Interviewer: This site on a cupin from Zoogloeaceae mixes aromatic rings with charged side chains, across strands and loops. How does a nanobody cover the greasy parts while satisfying the polar groups it takes away from water?

The target sequence is: MQGNLYAVEPAIRVEEAFSTLFANPVCRVERIVSFGHASPPGFWYEQDEDEWVVLLVGSAALAFADGRVLDLCAGDWTSLPARCRHRVESVSDDALWLAVHCRADEA

The starting nanobody is: QVQLQESGGGLVEAGGSLRLSCLGSGLFSRYHQYGWFRQAPGKEREFVASIITSSGSTNYADSVKGRFTISRDNAKNTVYLQMSSLKPEDTAVYYCAGGKQYLPIVWGQGTQVTVSS

Backbone model:
């Protein structure tokens, strides 16, 4: 199987905004197309998996529970360890992400 | 895709209780969190409560702490808001919300809650 991450269909619908490109029992690779937004006040994301994510197109800012804001432009990546609480401060209309989620080690 | 449908709204006297339900369909299990927002006439939509899918951790607006409880039933793809000690200022349309990282919030259609004095 092959594909191109930049091949996004015009007028994509929200239900088509993320797709699983690869998955097995321990990891998942997703492509996500954002639609320009910010997380509403009080909404935070937290997950049990480790995540590595790259912004391929556009711009974004991620906010963290400690008040830090991470600005991203195309080509920038970051790691979000399991249970790292974060939210989308902003994301551009054209933003395109590749996210890798892996099962975190248990204590 | 996720679709959200609220139920359980209605008219209740001050001091009363209601339980709202939000039934999810589609990719419900892949969303990172769910929550409730409310909008009174002439006001902006405001945060009420949220629950994180993975940990079950909850967050509440100060105005509802101790009176409202959010919960989730994974087997039924349902999020609940138990409202107690209701006040007239709780009158609003209540919206269920679902969040997946990097995507816009998915909103339900809303359910009216009216608290009479």
């Amino acid at each position: 199987m092959q594909g191109n991450l930049y091949a996004v269909e015009p007028a994509i619908r929200v239900e088509e905004a993320f797709s699983t490109l690869f998955a097995n029992p321990v990891c998942r690779v997703e492509r996500i197309v954002s639609f320009g937004h910010a997380s509403p006040p009080g909404f935070w994301y937290e997950q049990d998996e480790d995540e590595w994510v790259v912004l391929l197109v556009g711009s974004a800012a991620l906010a963290f529970a400690d008040g830090r804001v991470l600005d991203l432009c195309a080509g920038d990546w970051t790691s979000l360890p399991a249970r790292c609480r974060h939210r989308v401060e902003s994301v551009s209309d054209d933003a395109l992400w590749l996210a890798v989620h892996c099962r975190a080690d248990e204590a | 895709q996720v679709q959200l449908q609220e139920s359980g709204g209605g008219l209740v006297e001050a001091g009363g209780s209601l339980r709202l339900s939000c039934l999810g369909s589609g990719l419900f299990s892949r969303y990172h969190q769910y929550g409730w927002f409310r909008q009174a006439p002439g006001k902006e939509r405001e945060f009420v409560a949220s629950i994180i899918t993975s940990s079950g951790s909850t967050n509440y607006a100060d105005s509802v702490k101790g009176r409202f409880t959010i919960s989730r039933d994974n087997a039924k793809n349902t999020v609940y808001l138990q409202m107690s000690s209701l006040k007239p200022e709780d009158t609003a349309v209540y919206y269920c919300a679902g969040g997946k990282q990097y995507l816009p919030i998915v909103w339900g259609q809303g359910t009216q809650v009216t608290v009479s004095s």

Designer: It starts with CDR3 against the target's strands and neighbouring loops, while CDR1, CDR2 and the framework meet the target loop around Phe43. Numbering runs sequentially along each chain. All structures, and the effects of all replacements, are computed predictions rather than measurements.

Interviewer: Each step modifies the best design so far. What happens with Leu27 to Ile in CDR1, plus Gln101 to Leu and Tyr102 to Met in CDR3?

Designer: They are predicted to destabilize the complex greatly. Originally, Leu27 touches target Phe18, while Gln101 and Tyr102 both hydrogen-bond to target Glu51. The new side chains cannot donate those bonds, which may matter, but the variant has no reliable placement to inspect.

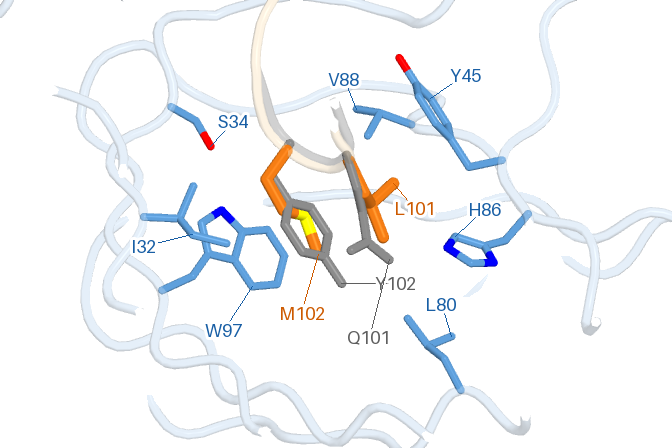
Tyr102 to Met and Gln101 to Leu, with old side chains gray, new ones orange, and target residues, including Ile32, His86 and Trp97, blue. These views use one predicted model apiece and draw its polar contacts as dashes; the discussion ignores those that don't recur across predictions.

Interviewer: What about Ile52 to Phe in CDR2, with Tyr102 to Trp?

Designer: This pair is predicted to destabilize the complex. Phe52 extends beyond target Glu46 to Trp44, Tyr45 and Arg85. Trp102 keeps the bond to target Glu51 and adds Leu62, Leu80 and Val88. The broader contacts don't explain the loss.

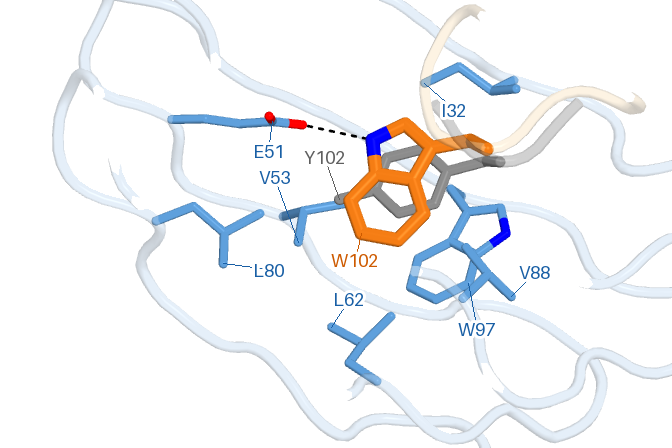
Tyr102 to Trp among target Ile32, Glu51, Leu62 and Trp97.

Interviewer: And Gln33 to Leu in CDR1, with Lys100 to Arg in CDR3?

Designer: Together they are predicted to stabilize the complex, and both carry forward. Leu33 trades a hydrogen bond to the target's Trp44 backbone for packing along Phe43, Trp44 and Tyr45, an aromatic stretch that plausibly suits a hydrocarbon. Arg100 retains target Phe18 and the Glu30 salt bridge, adding a backbone hydrogen bond to Tyr45. Either replacement could be responsible.

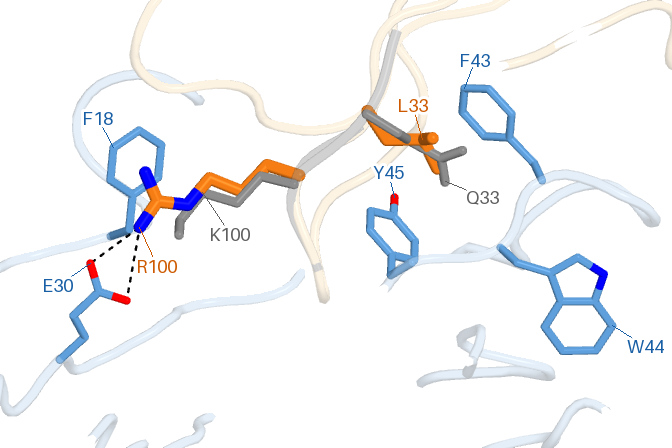
Gln33 to Leu and Lys100 to Arg with target Phe18, Glu30, Phe43 and Tyr45.

Interviewer: How do Gly35 to Arg in CDR1 and Ile52 to Lys fare?

Designer: Severe destabilization is predicted, with no dependable pose. Gly35 only grazes target Phe43, so there may be little room for arginine, while lysine puts a charge where Ile52 rests against target Tyr45 and Glu46.

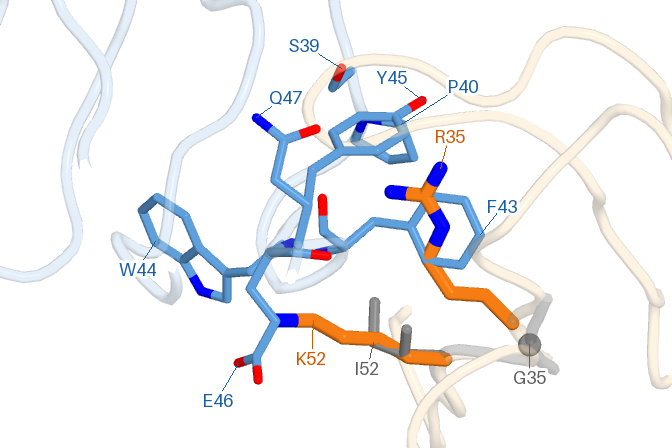
Ile52 to Lys and Gly35 to Arg, overlaid on the earlier pose, near target Phe43, Tyr45 and Glu46.

Interviewer: Suppose Leu27 goes to Trp, with Leu103 to Tyr and Pro104 to Met in CDR3?

Designer: That is predicted to destabilize the complex. Trp27 loses contact with target Glu15. Tyr103 still covers target Ala17 and Phe18 but lacks leucine's backbone hydrogen bond to His37, and Met104 leaves target Phe35 and His37 for Val14. The larger residues may unseat this part of CDR3.

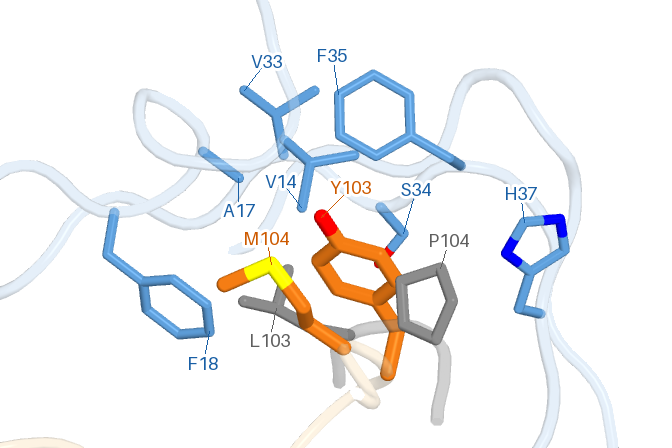
Leu103 to Tyr and Pro104 to Met beside target Val14, Phe18, Phe35 and His37.

Interviewer: What of Pro104 to Arg and its neighbour, Ile105 to Val?

Designer: Predicted stability is essentially unchanged, so neither is kept. Arg104 stays on target His37 and exchanges Phe35 for Glu16, where it makes a backbone hydrogen bond. Val105 covers target Pro40 and Phe43 as isoleucine does. Gains and losses may cancel.

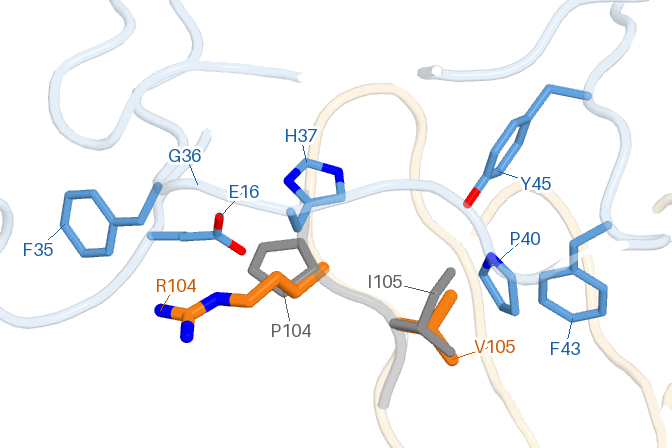
Pro104 to Arg and Ile105 to Val with target Glu16, His37, Pro40 and Phe43.

Interviewer: Within CDR3, how about Gly99 to Arg, Arg100 to Phe and Tyr102 to Phe?

Designer: The complex is predicted to be strongly destabilized. Arg99 gains hydrogen bonds to target His37 and Ser39, but Phe100 loses the salt bridge to target Glu30, and Phe102 lacks the hydroxyl that bonds to target Glu51. Both rings still pack, suggesting that the acids miss their partners.

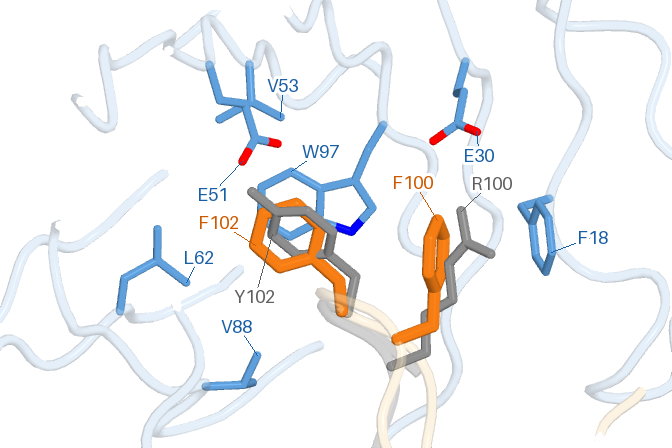
Tyr102 to Phe and Arg100 to Phe near target Phe18, Glu30, Glu51 and Trp97.

Interviewer: And Arg30 to Ile in CDR1, with Tyr102 to Val?

Designer: These are predicted to destabilize the complex sharply. Position 30 moves from target Phe18 to Glu15. Val102 touches only target Trp97, giving up Ile32, Val53 and the bonds to Ser34 and Glu51. Valine seems too short for this pocket.

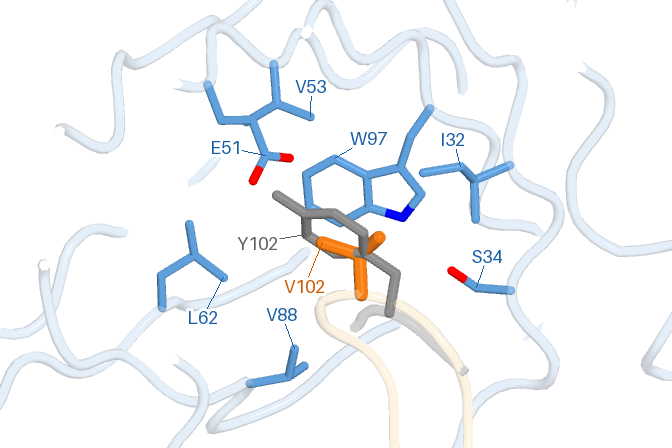
Tyr102 to Val among target Ile32, Ser34, Glu51 and Trp97.

Interviewer: What comes of Ile52 to Met, Gln101 to Lys and Ile105 to Thr?

Designer: This step is predicted to stabilize the complex, and all three join the best design so far. Lys101 turns a hydrogen bond with target Glu51 into a salt bridge, keeps His86, bonds to Gln47 and lies against Tyr45. Met52 adds target Gln47 to Tyr45 and Glu46, while Thr105 keeps target Pro40 but releases Phe43. Charge pairing is an attractive explanation, though it isn't isolated.

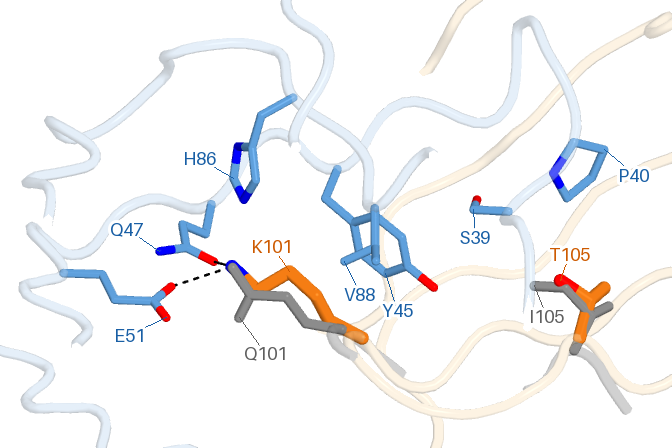
Gln101 to Lys and Ile105 to Thr with target Pro40, Gln47, Glu51 and His86.

Interviewer: What about Leu33 back to Gln, with Thr105 to Asp?

Designer: A large destabilization is predicted, and the binder shifts. Gln33 regains the target's Trp44 backbone but loses Tyr45, and Asp105 leaves target Pro40 for Glu15. A carboxylate probably suits the nonpolar proline poorly.

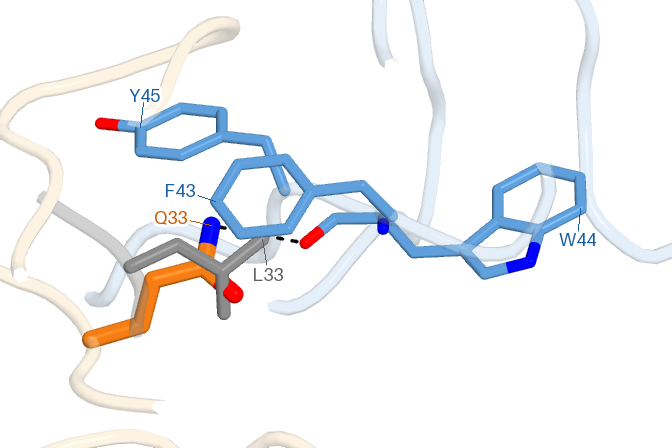
Leu33 to Gln beside target Phe43, Trp44 and Tyr45.

Interviewer: Take Thr58 to Ile in CDR2, Tyr102 to Asn and Thr105 to Met.

Designer: They are predicted to destabilize the complex greatly. Ile58 loses a faint touch on target Arg85, and Met105 adds target Phe43. Asn102 retains target Ile32 and Trp97 but loses Val88 and the Ser34 and Glu51 bonds, so polarity without reach appears insufficient.

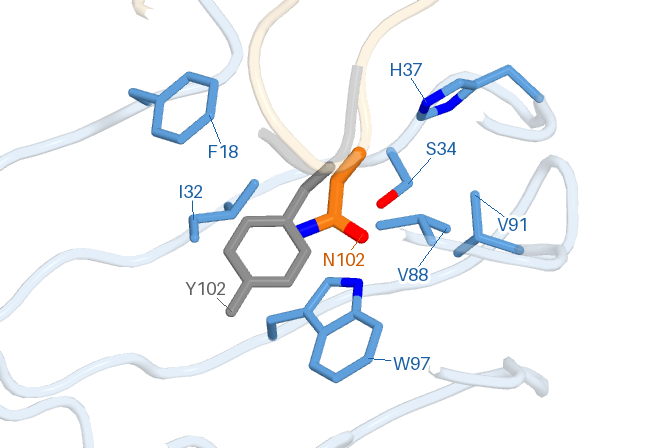
Tyr102 to Asn near target Ile32, Ser34, Val88 and Trp97.

Interviewer: And Tyr102 to Pro with Leu103 to Ala?

Designer: The prediction is a destabilized complex. Pro102 still meets target Ile32 and Trp97, but has neither a backbone NH nor a hydroxyl, and tyrosine's hydrogen bonds disappear. Ala103 keeps target Phe18 while losing Ala17, Phe35 and the His37 bond.

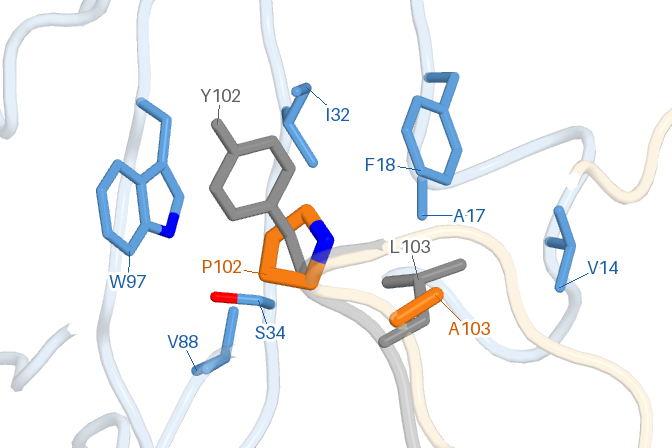
Tyr102 to Pro and Leu103 to Ala with target Phe18, Ile32, Ser34 and Trp97.

Interviewer: How does Ser57 to Gly in CDR2 do alongside Leu103 to Val?

Designer: The pair is predicted to destabilize the complex severely. Glycine removes serine's hydrogen bonds to target Glu46 and Arg83. In a shifted pose, Val103 sits on target Glu16 and His37, away from the nonpolar Ala17, Phe18 and Phe35 that leucine covers.

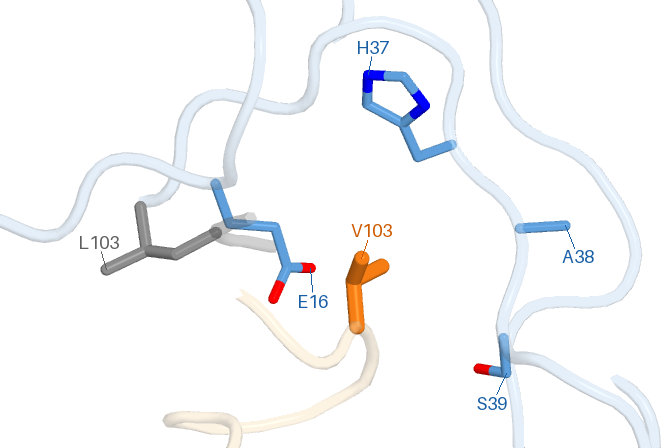
Leu103 to Val near target Glu16 and His37, with the old binder overlaid on the new pose.

Interviewer: What about Ser50 to Met and Asn59 to Trp in CDR2, plus Gly99 to Leu?

Designer: Strong destabilization is predicted. Met50 stays on target Phe43, and Leu99 now presses against target Pro40 and Phe43, but Trp59 loses asparagine's hydrogen bond to target Arg85. The added bulk may crowd this face.

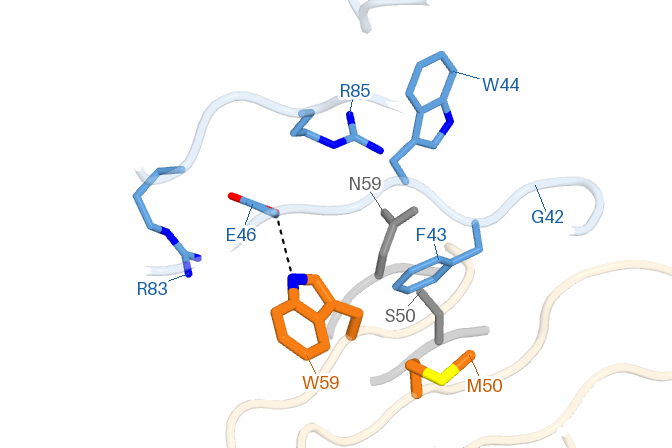
Asn59 to Trp and Ser50 to Met beside target Phe43, Glu46 and Arg85.

Interviewer: And Tyr34 to Lys in CDR1, Thr58 to Tyr and Leu103 to Ile?

Designer: These are predicted to destabilize the complex greatly, leaving its arrangement uncertain. Tyr34 and Thr58 only skim target Phe43 and Arg85, respectively. Isoleucine branches nearer the backbone and might disturb Leu103's fit, but the cause is unresolved.

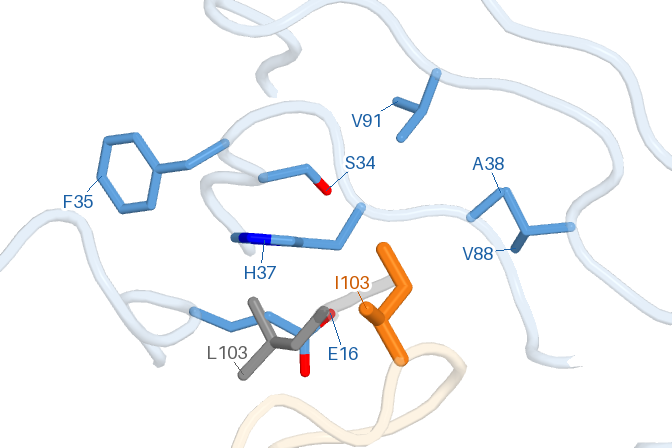
Leu103 to Ile near target Ser34, Phe35 and His37.

Interviewer: Consider Leu33 to Arg, Tyr34 to Phe and Tyr102 to Pro.

Designer: The complex is predicted to be heavily destabilized, and no trustworthy pose emerges. Arginine brings charge where Leu33 meets target Phe43 and Tyr45, possibly compounding the loss of Tyr102's hydrogen bonds.

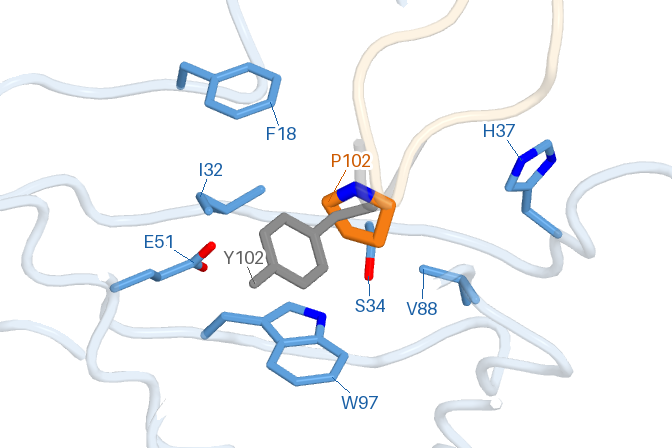
Tyr102 to Pro among target Ile32, Ser34, Glu51 and Trp97.

Interviewer: What do Ser57 to Ala and Lys101 to Arg do?

Designer: They are predicted to destabilize the complex sharply. Ala57 cannot keep serine's bonds to target Glu46 and Arg83. The binder shifts, and Arg101 lies against target Phe18, Ile32 and Tyr45 without lysine's links to Gln47, Glu51 and His86. Positive charge alone may not suffice there.

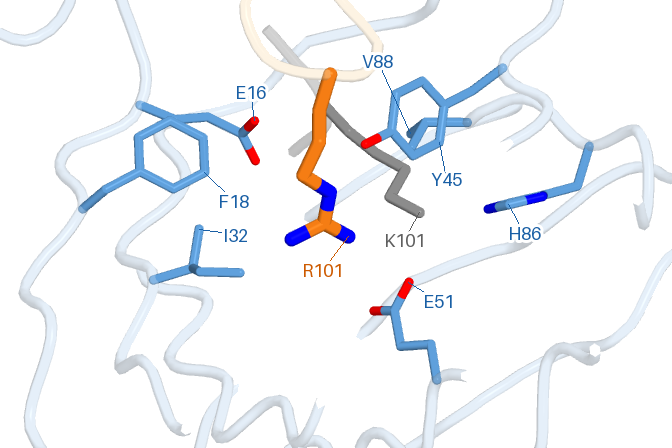
Lys101 to Arg with target Phe18, Tyr45, Glu51 and His86.

Interviewer: How about Met52 to Lys with Leu103 to Val?

Designer: Major destabilization is predicted, with no clear placement. Lysine adds charge where Met52 spans target Tyr45 to Gln47, and valine shortens the side chain covering target Phe18. Each appears in an earlier unfavorable combination, but never alone.

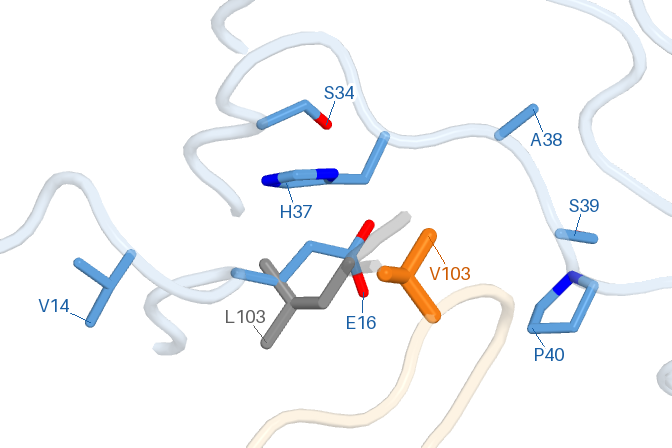
Leu103 to Val near target Glu16, Ser34 and His37.

Interviewer: And Gly35 to Asp with Thr58 to Ala?

Designer: This is predicted to destabilize the complex greatly. Ala58 makes no lasting contact. Asp35 presses on target Phe43, while binder Phe37 loses target Pro40 and binder Phe47 loses target Phe43. A charge probably disrupts this nonpolar cluster.

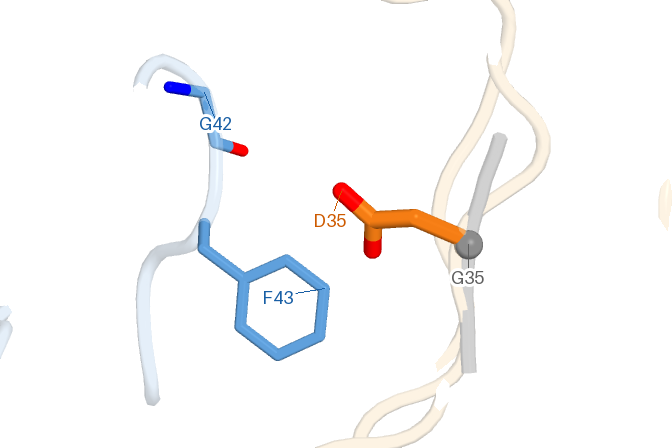
Gly35 to Asp beside target Gly42 and Phe43.

Interviewer: Which design is best overall?

Designer: The one combining Gln33 to Leu, Ile52 to Met, Lys100 to Arg, Gln101 to Lys and Ile105 to Thr, predicted to form a far more stable complex than the start.

Its sequence is: QVQLQESGGGLVEAGGSLRLSCLGSGLFSRYHLYGWFRQAPGKEREFVASIMTSSGSTNYADSVKGRFTISRDNAKNTVYLQMSSLKPEDTAVYYCAGGRKYLPTVWGQGTQVTVSS

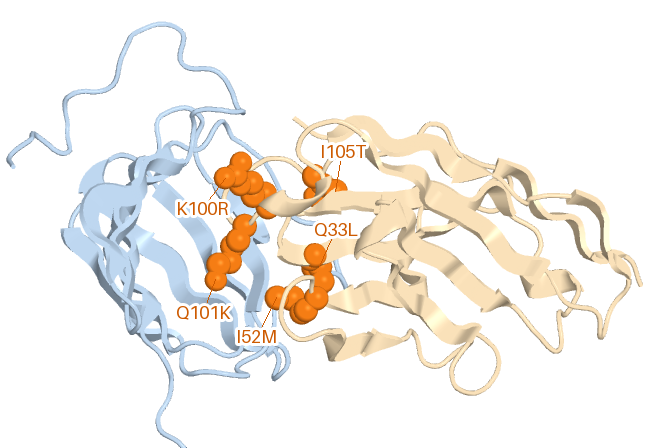
The whole final complex, target pale blue and binder pale orange, with side chains differing from the start as orange spheres.

Interviewer: So what does this target want from a binder?

Designer: The predictions favor a CDR3 that combines packing with polar partners. That means Lys101 pairing with target Glu51, Tyr102 bonding to the same acid with its ring against target Ile32 and Trp97, and Arg100 and Leu103 covering target Phe18. They also favor nonpolar Leu33, Phe37 and Phe47 around target Phe43, a flexible, uncharged Met52, and small polar Ser57 and Asn59 facing target Glu46, Arg83 and Arg85. Binder positions 104 and 105 appear to allow some variety.

Because the replacements come in groups, individual preferences remain inferences. Still, the predictions weigh against replacing the binder's Tyr102 or Leu103, removing its Ser57 hydroxyl, or putting charge at its positions 33, 35 and 52.